Single and double replacements in a nanobody against a Sphingomonas diguanylate cyclase

The target was a diguanylate cyclase, possibly a single domain of it, from an unclassified Sphingomonas.

Target sequence: MTIRQPRWAFHAVPSASASGLWECDLATEQLIWSDGVYDLFGLPRGVAIDRAATLAQYVPESRIAMECHRVAAIRDKTGFTVDAQIRVDGAVRWIRIAAHVECIDGAAVRLRGAKYDVTLERSLIAA

Starting nanobody, numbered sequentially along the chain: EVQLVESGGGLVQAGGSLRLSCAASGFTFSSNNMYWYRQAPGKEREWVAAILSDGGTAYADSVKGRFTISRDNSKNTVYLQMNSLKPEDTAVYYCNVFIIGGGRPPADYWGQGTQVTVSS

All structures and changes in binding described here were computed, and none was measured at the bench.

The first mutant combined T57A in CDR2 with G102N in CDR3. Thr57 had only grazed the target's Ile64, while Gly102 made a backbone-to-backbone hydrogen bond with target Ala27. The pair outperformed the starting design in silico, and this mutant became the parent. Ala57 stayed just as peripheral, Asn102 kept the backbone bond, and the binder's Ile100 lost its contact with target Ile74. None of this explained the gain, and neither replacement could be credited alone.

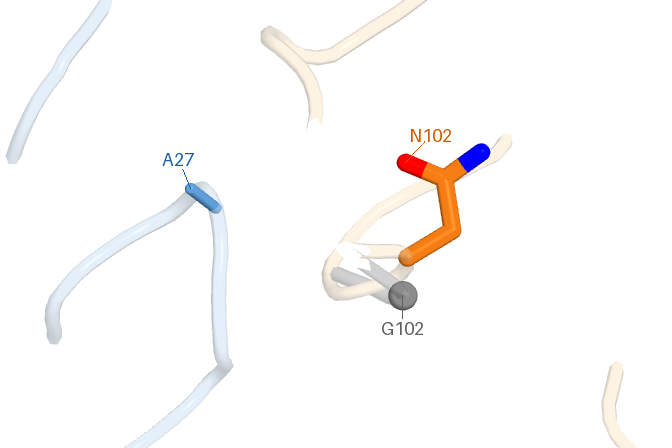
G102N beside target Ala27, with the old residue in gray, the new side chain in orange and the target in blue. The close-ups each come from a single predicted structure, whose polar contacts are dashed; a bond that most other predictions lack is treated as absent in the text.

I100L changed a CDR3 residue that lay against Leu26 and Glu29 of the target. The calculation disfavored it. Leucine kept Glu29 but traded Leu26 for target Ile74, and the binder's Gly101 gained a backbone hydrogen bond to target Ala27. Since the two side chains are isomers, shape was the likely issue, with isoleucine's branching better suited to the surface around Leu26.

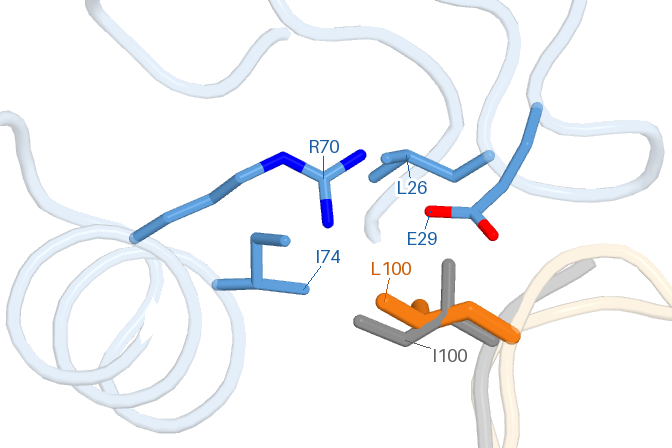
I100L with target Leu26, Glu29, Arg70 and Ile74.

A57F put an aromatic ring where the parent's alanine just brushed target Ile64. This mutant underperformed in silico. Phenylalanine made no better contact with Ile64, and the binder's Leu52 came away from target Arg63. The added bulk may have disturbed the seating of CDR2 without burying any useful surface.

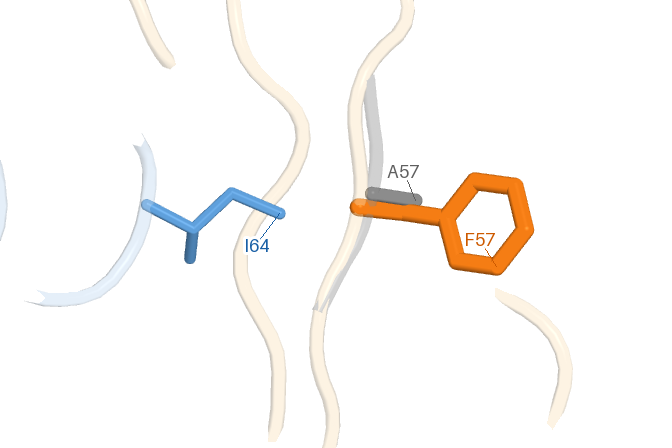
A57F next to target Ile64.

In CDR3, G103S replaced a glycine whose main chain was hydrogen-bonded to that of target Ala27. The replacement was predicted to be harmful. Serine retained the bond, so the contacts offered no explanation. Possibly the loop needed a backbone conformation that glycine adopts more easily.

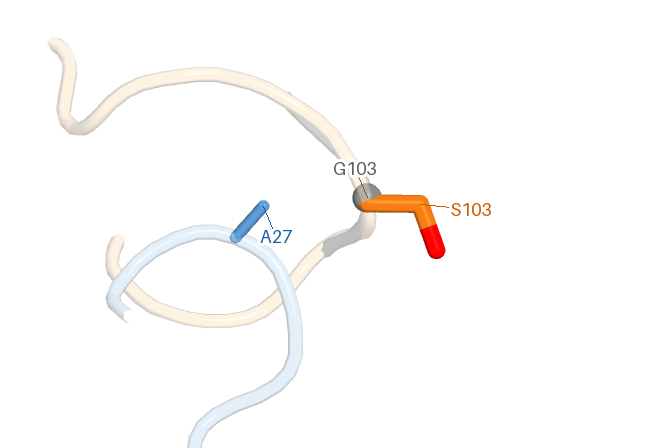
G103S alongside target Ala27.

D108Q substituted a neutral amide for the CDR3 aspartate that rested against target Arg75 and formed a salt bridge with it. The calculation strongly disfavored the change, and the nanobody could no longer be placed reliably on the target. Glutamine can hydrogen-bond to arginine but cannot balance its charge, which suggested that the ion pair anchored the complex.

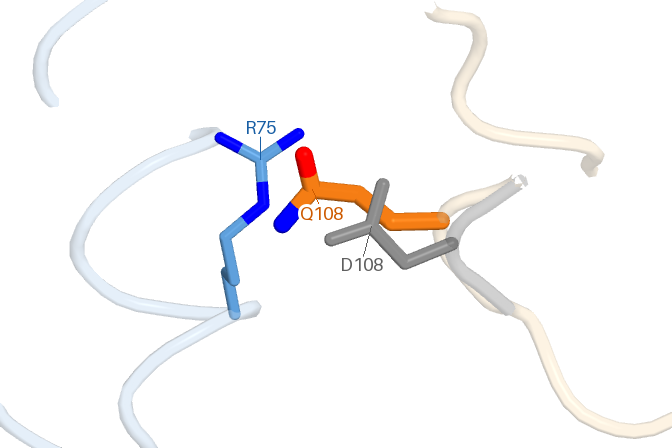
D108Q laid onto the parent's pose, with target Arg75.

D108G removed the same aspartate side chain, the partner of target Arg75, altogether. This mutant underperformed the parent by a wide margin in silico, again with an uncertain binding mode. Glycine may also have loosened the loop, but the loss of negative charge was common to both replacements and was the simplest explanation.

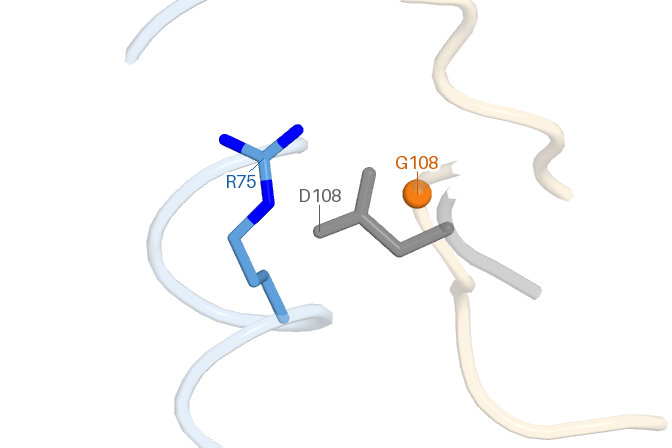
D108G superimposed on the parent's pose, beside target Arg75.

A58G trimmed the methyl group from a CDR2 alanine in glancing contact with target Ile64. It was predicted to be helpful and joined T57A and G102N in the parent. Gly58 itself remained at the margin of Ile64, but the binder's framework residue Trp47 now met target Cys68. The benefit was probably indirect, with extra room or flexibility letting the tryptophan settle against the target helix.

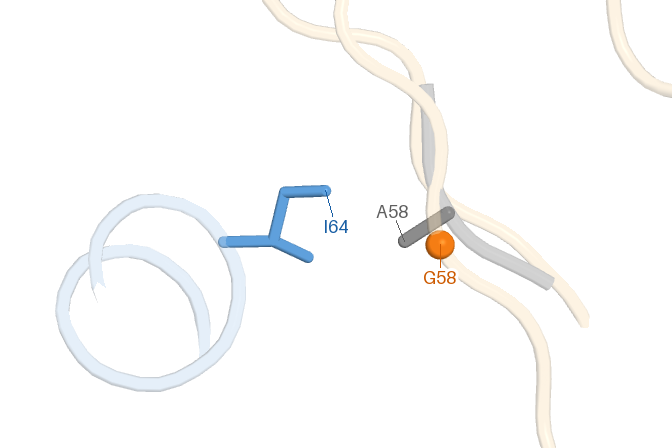
A58G near target Ile64.

In CDR1, N33L replaced an asparagine that hydrogen-bonded to target Glu67. The mutant was disfavored by the calculation. Leucine still lay against Glu67 but could not donate a hydrogen bond, and the contact between binder Trp47 and target Cys68 disappeared. Covering a carboxylate with a nonpolar group while removing its polar partner was a plausible cost.

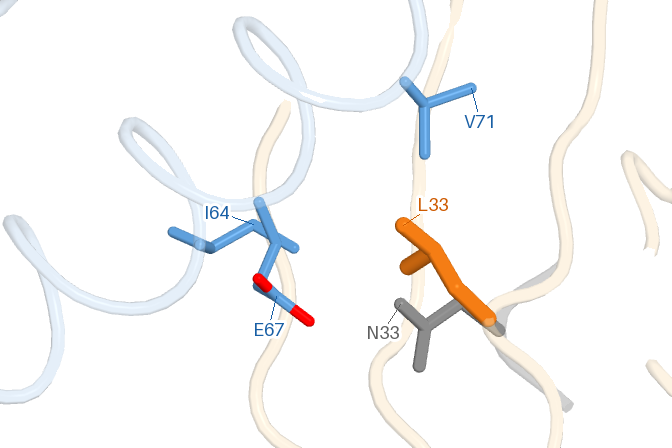
N33L among target Ile64, Glu67 and Val71.

Nearby, Y35L altered a CDR1 tyrosine that lightly touched Glu67, Cys68 and Val71 on the target helix. It underperformed in silico. Leu35 made no consistent contact with the target, so the tyrosine's reach apparently mattered even though its contacts looked marginal.

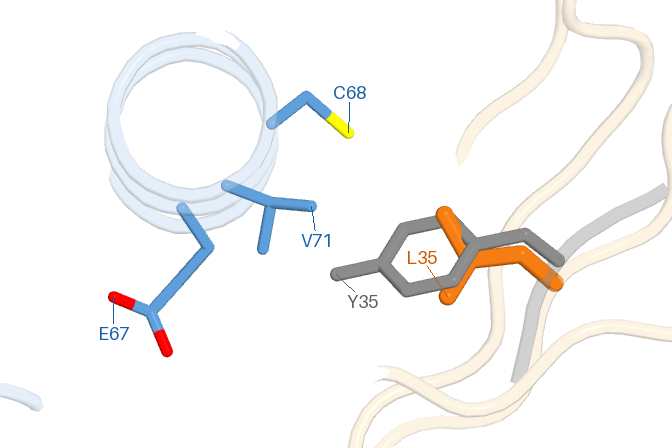
Y35L facing target Glu67, Cys68 and Val71.

Y35V exchanged that tyrosine, with its light hold on the same helical patch, for a small β-branched residue. The replacement was predicted to be harmful. Like leucine, valine failed to engage the target steadily. Hydrophobicity alone seemed insufficient here, although these mutants did not separate the roles of the ring and the hydroxyl.

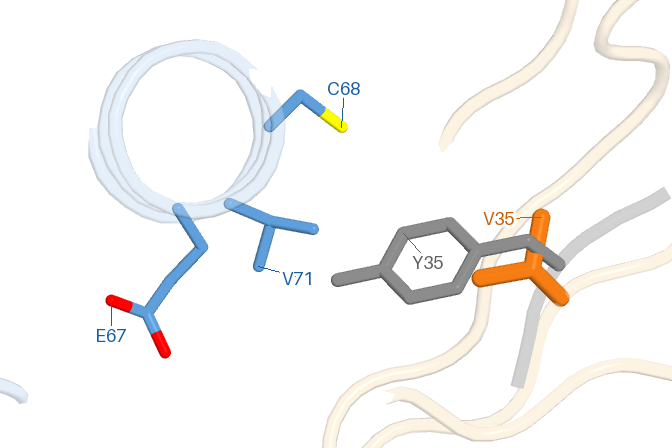
Y35V opposite target Glu67, Cys68 and Val71.

F98L changed the CDR3 phenylalanine that sat against target Val71, Ile74 and Arg75. It was predicted to be harmless but brought no gain, so the parent kept phenylalanine. Leucine held Val71 and Ile74 and lost Arg75, while the binder's Pro106 picked up target Ala108. The aromatic ring appeared dispensable, and the lost and gained contacts may have offset each other.

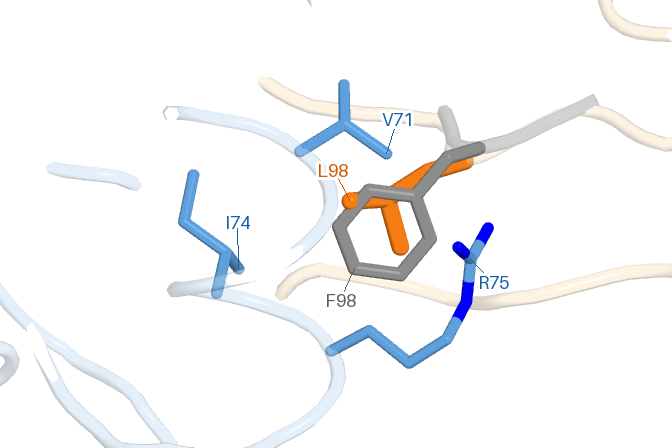
F98L with target Val71, Ile74 and Arg75.

I100F enlarged the isoleucine that rested on target Leu26 and Glu29. The mutant underperformed severely in silico, and its modelled complex was too uncertain for new contacts to be read. A rigid ring probably did not fit a site where even leucine's altered branching had carried a cost.

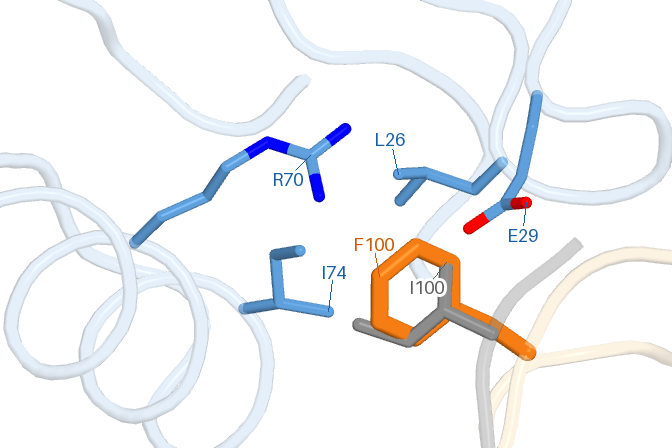
I100F with target Leu26, Glu29, Arg70 and Ile74.

I100N instead offered target Leu26 and Glu29 a polar side chain in place of that isoleucine. This was predicted to be very harmful, and no dependable arrangement of the two chains emerged. An amide would be a poor substitute for nonpolar contact with Leu26. Together, the replacements at position 100 pointed to a need for both hydrophobicity and isoleucine's particular shape.

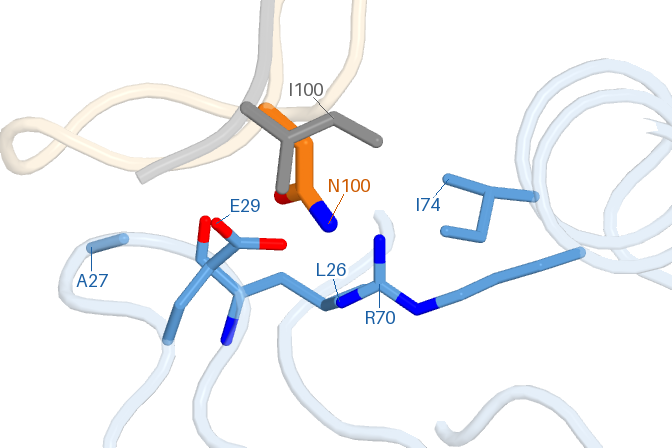
I100N laid onto the parent's pose, with target Leu26, Ala27, Glu29, Arg70 and Ile74.

A double mutant paired N33R in CDR1 with N96L in CDR3. In the parent, Asn33 hydrogen-bonded to target Glu67 and Asn96 to target Arg75. The calculation heavily disfavored the combination and left the nanobody's placement unresolved. Arginine might have been too long despite complementing Glu67 in charge, and leucine could not accept a hydrogen bond from Arg75, but the damage could not be assigned to either replacement.

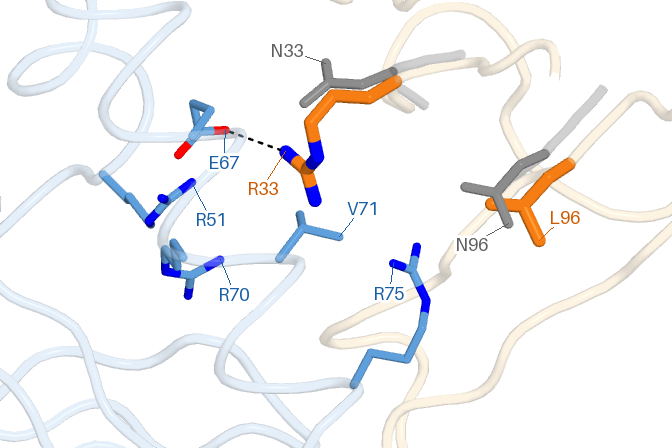
N33R and N96L with target Arg51, Glu67, Arg70, Val71 and Arg75.

G101Q added a side chain to the CDR3 glycine that shared a main-chain hydrogen bond with target Leu26. In silico it greatly underperformed the parent, yielding no trustworthy model of the complex. Glutamine has the same backbone groups, so the likelier problem was crowding, or a loop conformation that only glycine could comfortably hold.

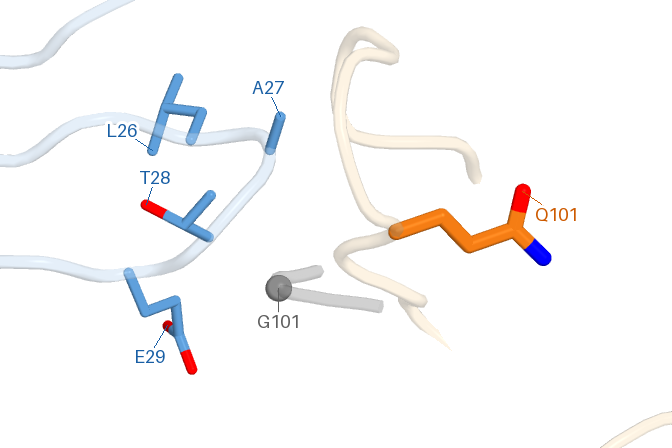
G101Q superimposed on the parent's pose, with target Leu26, Ala27, Thr28 and Glu29.

Further along CDR3, R104K replaced an arginine that only skimmed target Leu26 and Ala27. The calculation neither favored nor disfavored it, and it was not carried forward. Lysine made the same faint contacts, as might be expected when charge is conserved at the rim of an interface.

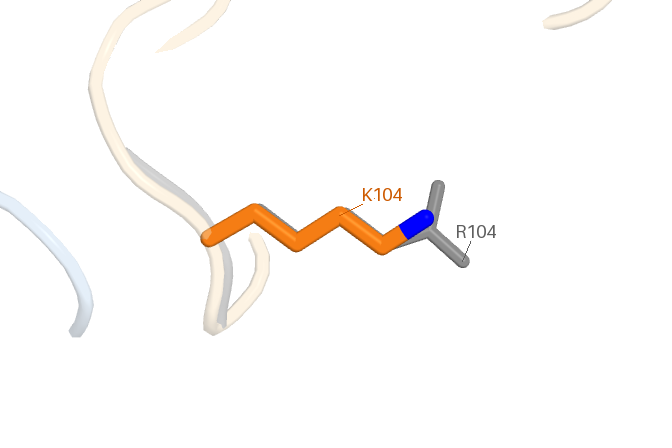
R104K, with no target residue near enough to be drawn.

F98M put a flexible thioether in place of the ring that contacted target Val71, Ile74 and Arg75. The mutant outperformed the parent in silico, and the replacement was kept. Methionine preserved those contacts, and binder Pro106 gained target Ala108. Leucine had allowed the same proline contact without a net benefit, so methionine's advantage may have lain in permitting it while still reaching Arg75.

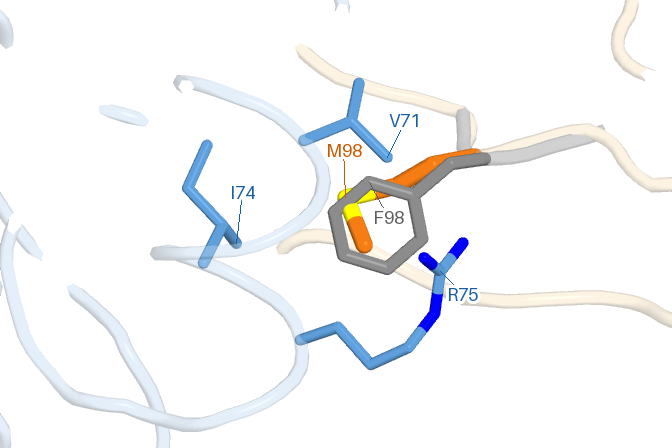
F98M with target Val71, Ile74 and Arg75.

That mutant was the best design overall. It carried T57A, A58G, F98M and G102N, far outperformed the starting nanobody in silico, and had a confidently modelled interface.

Final sequence: EVQLVESGGGLVQAGGSLRLSCAASGFTFSSNNMYWYRQAPGKEREWVAAILSDGGAGYADSVKGRFTISRDNSKNTVYLQMNSLKPEDTAVYYCNVMIIGNGRPPADYWGQGTQVTVSS

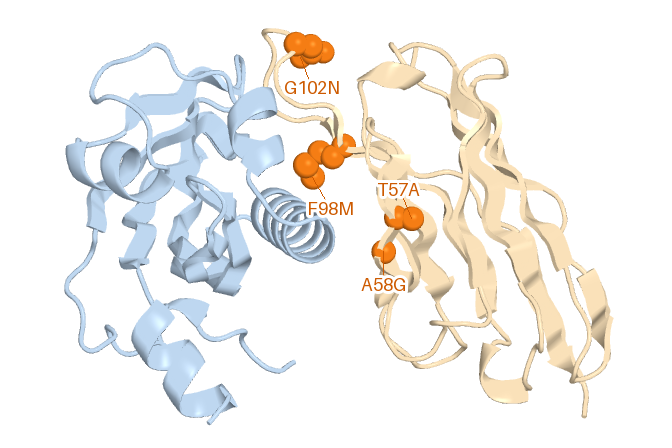
The whole final complex, with the target in pale blue, the binder in pale orange and the side chains that differ from the start as orange spheres.

Overall, the predictions favored a binder that gripped both the target's helix from Arg63 to Arg75 and its loop at Leu26 and Ala27. Target Arg75 called for a negative charge at binder position 108, accompanied by hydrogen bonds from Tyr37 and Asn96 and contact from Trp110. Target Val71 and Ile74 suited a hydrophobic residue at binder position 98, with methionine the best of those tried. Elsewhere on the helix, the favored design offered the hydrogen-bond donor Asn33 to target Glu67, the long aromatic Tyr35 to target Cys68 and Val71, and Trp47 and Leu52 to the surface around target Ile64. Binder Asp54 formed a salt bridge with target Arg63, although its importance was not tested.

At the target loop, the predictions favored isoleucine at binder position 100, followed by backbone hydrogen bonds from residues 101 to 103, with glycine at 101 and 103 and asparagine accepted between them. Small residues were preferred at binder positions 57 and 58. The changes to avoid in the binder, by these calculations, were neutralizing Asp108, reshaping Ile100 or making it polar, adding side chains to Gly101 or Gly103, shortening Tyr35, making Asn33 nonpolar and placing bulk at position 57.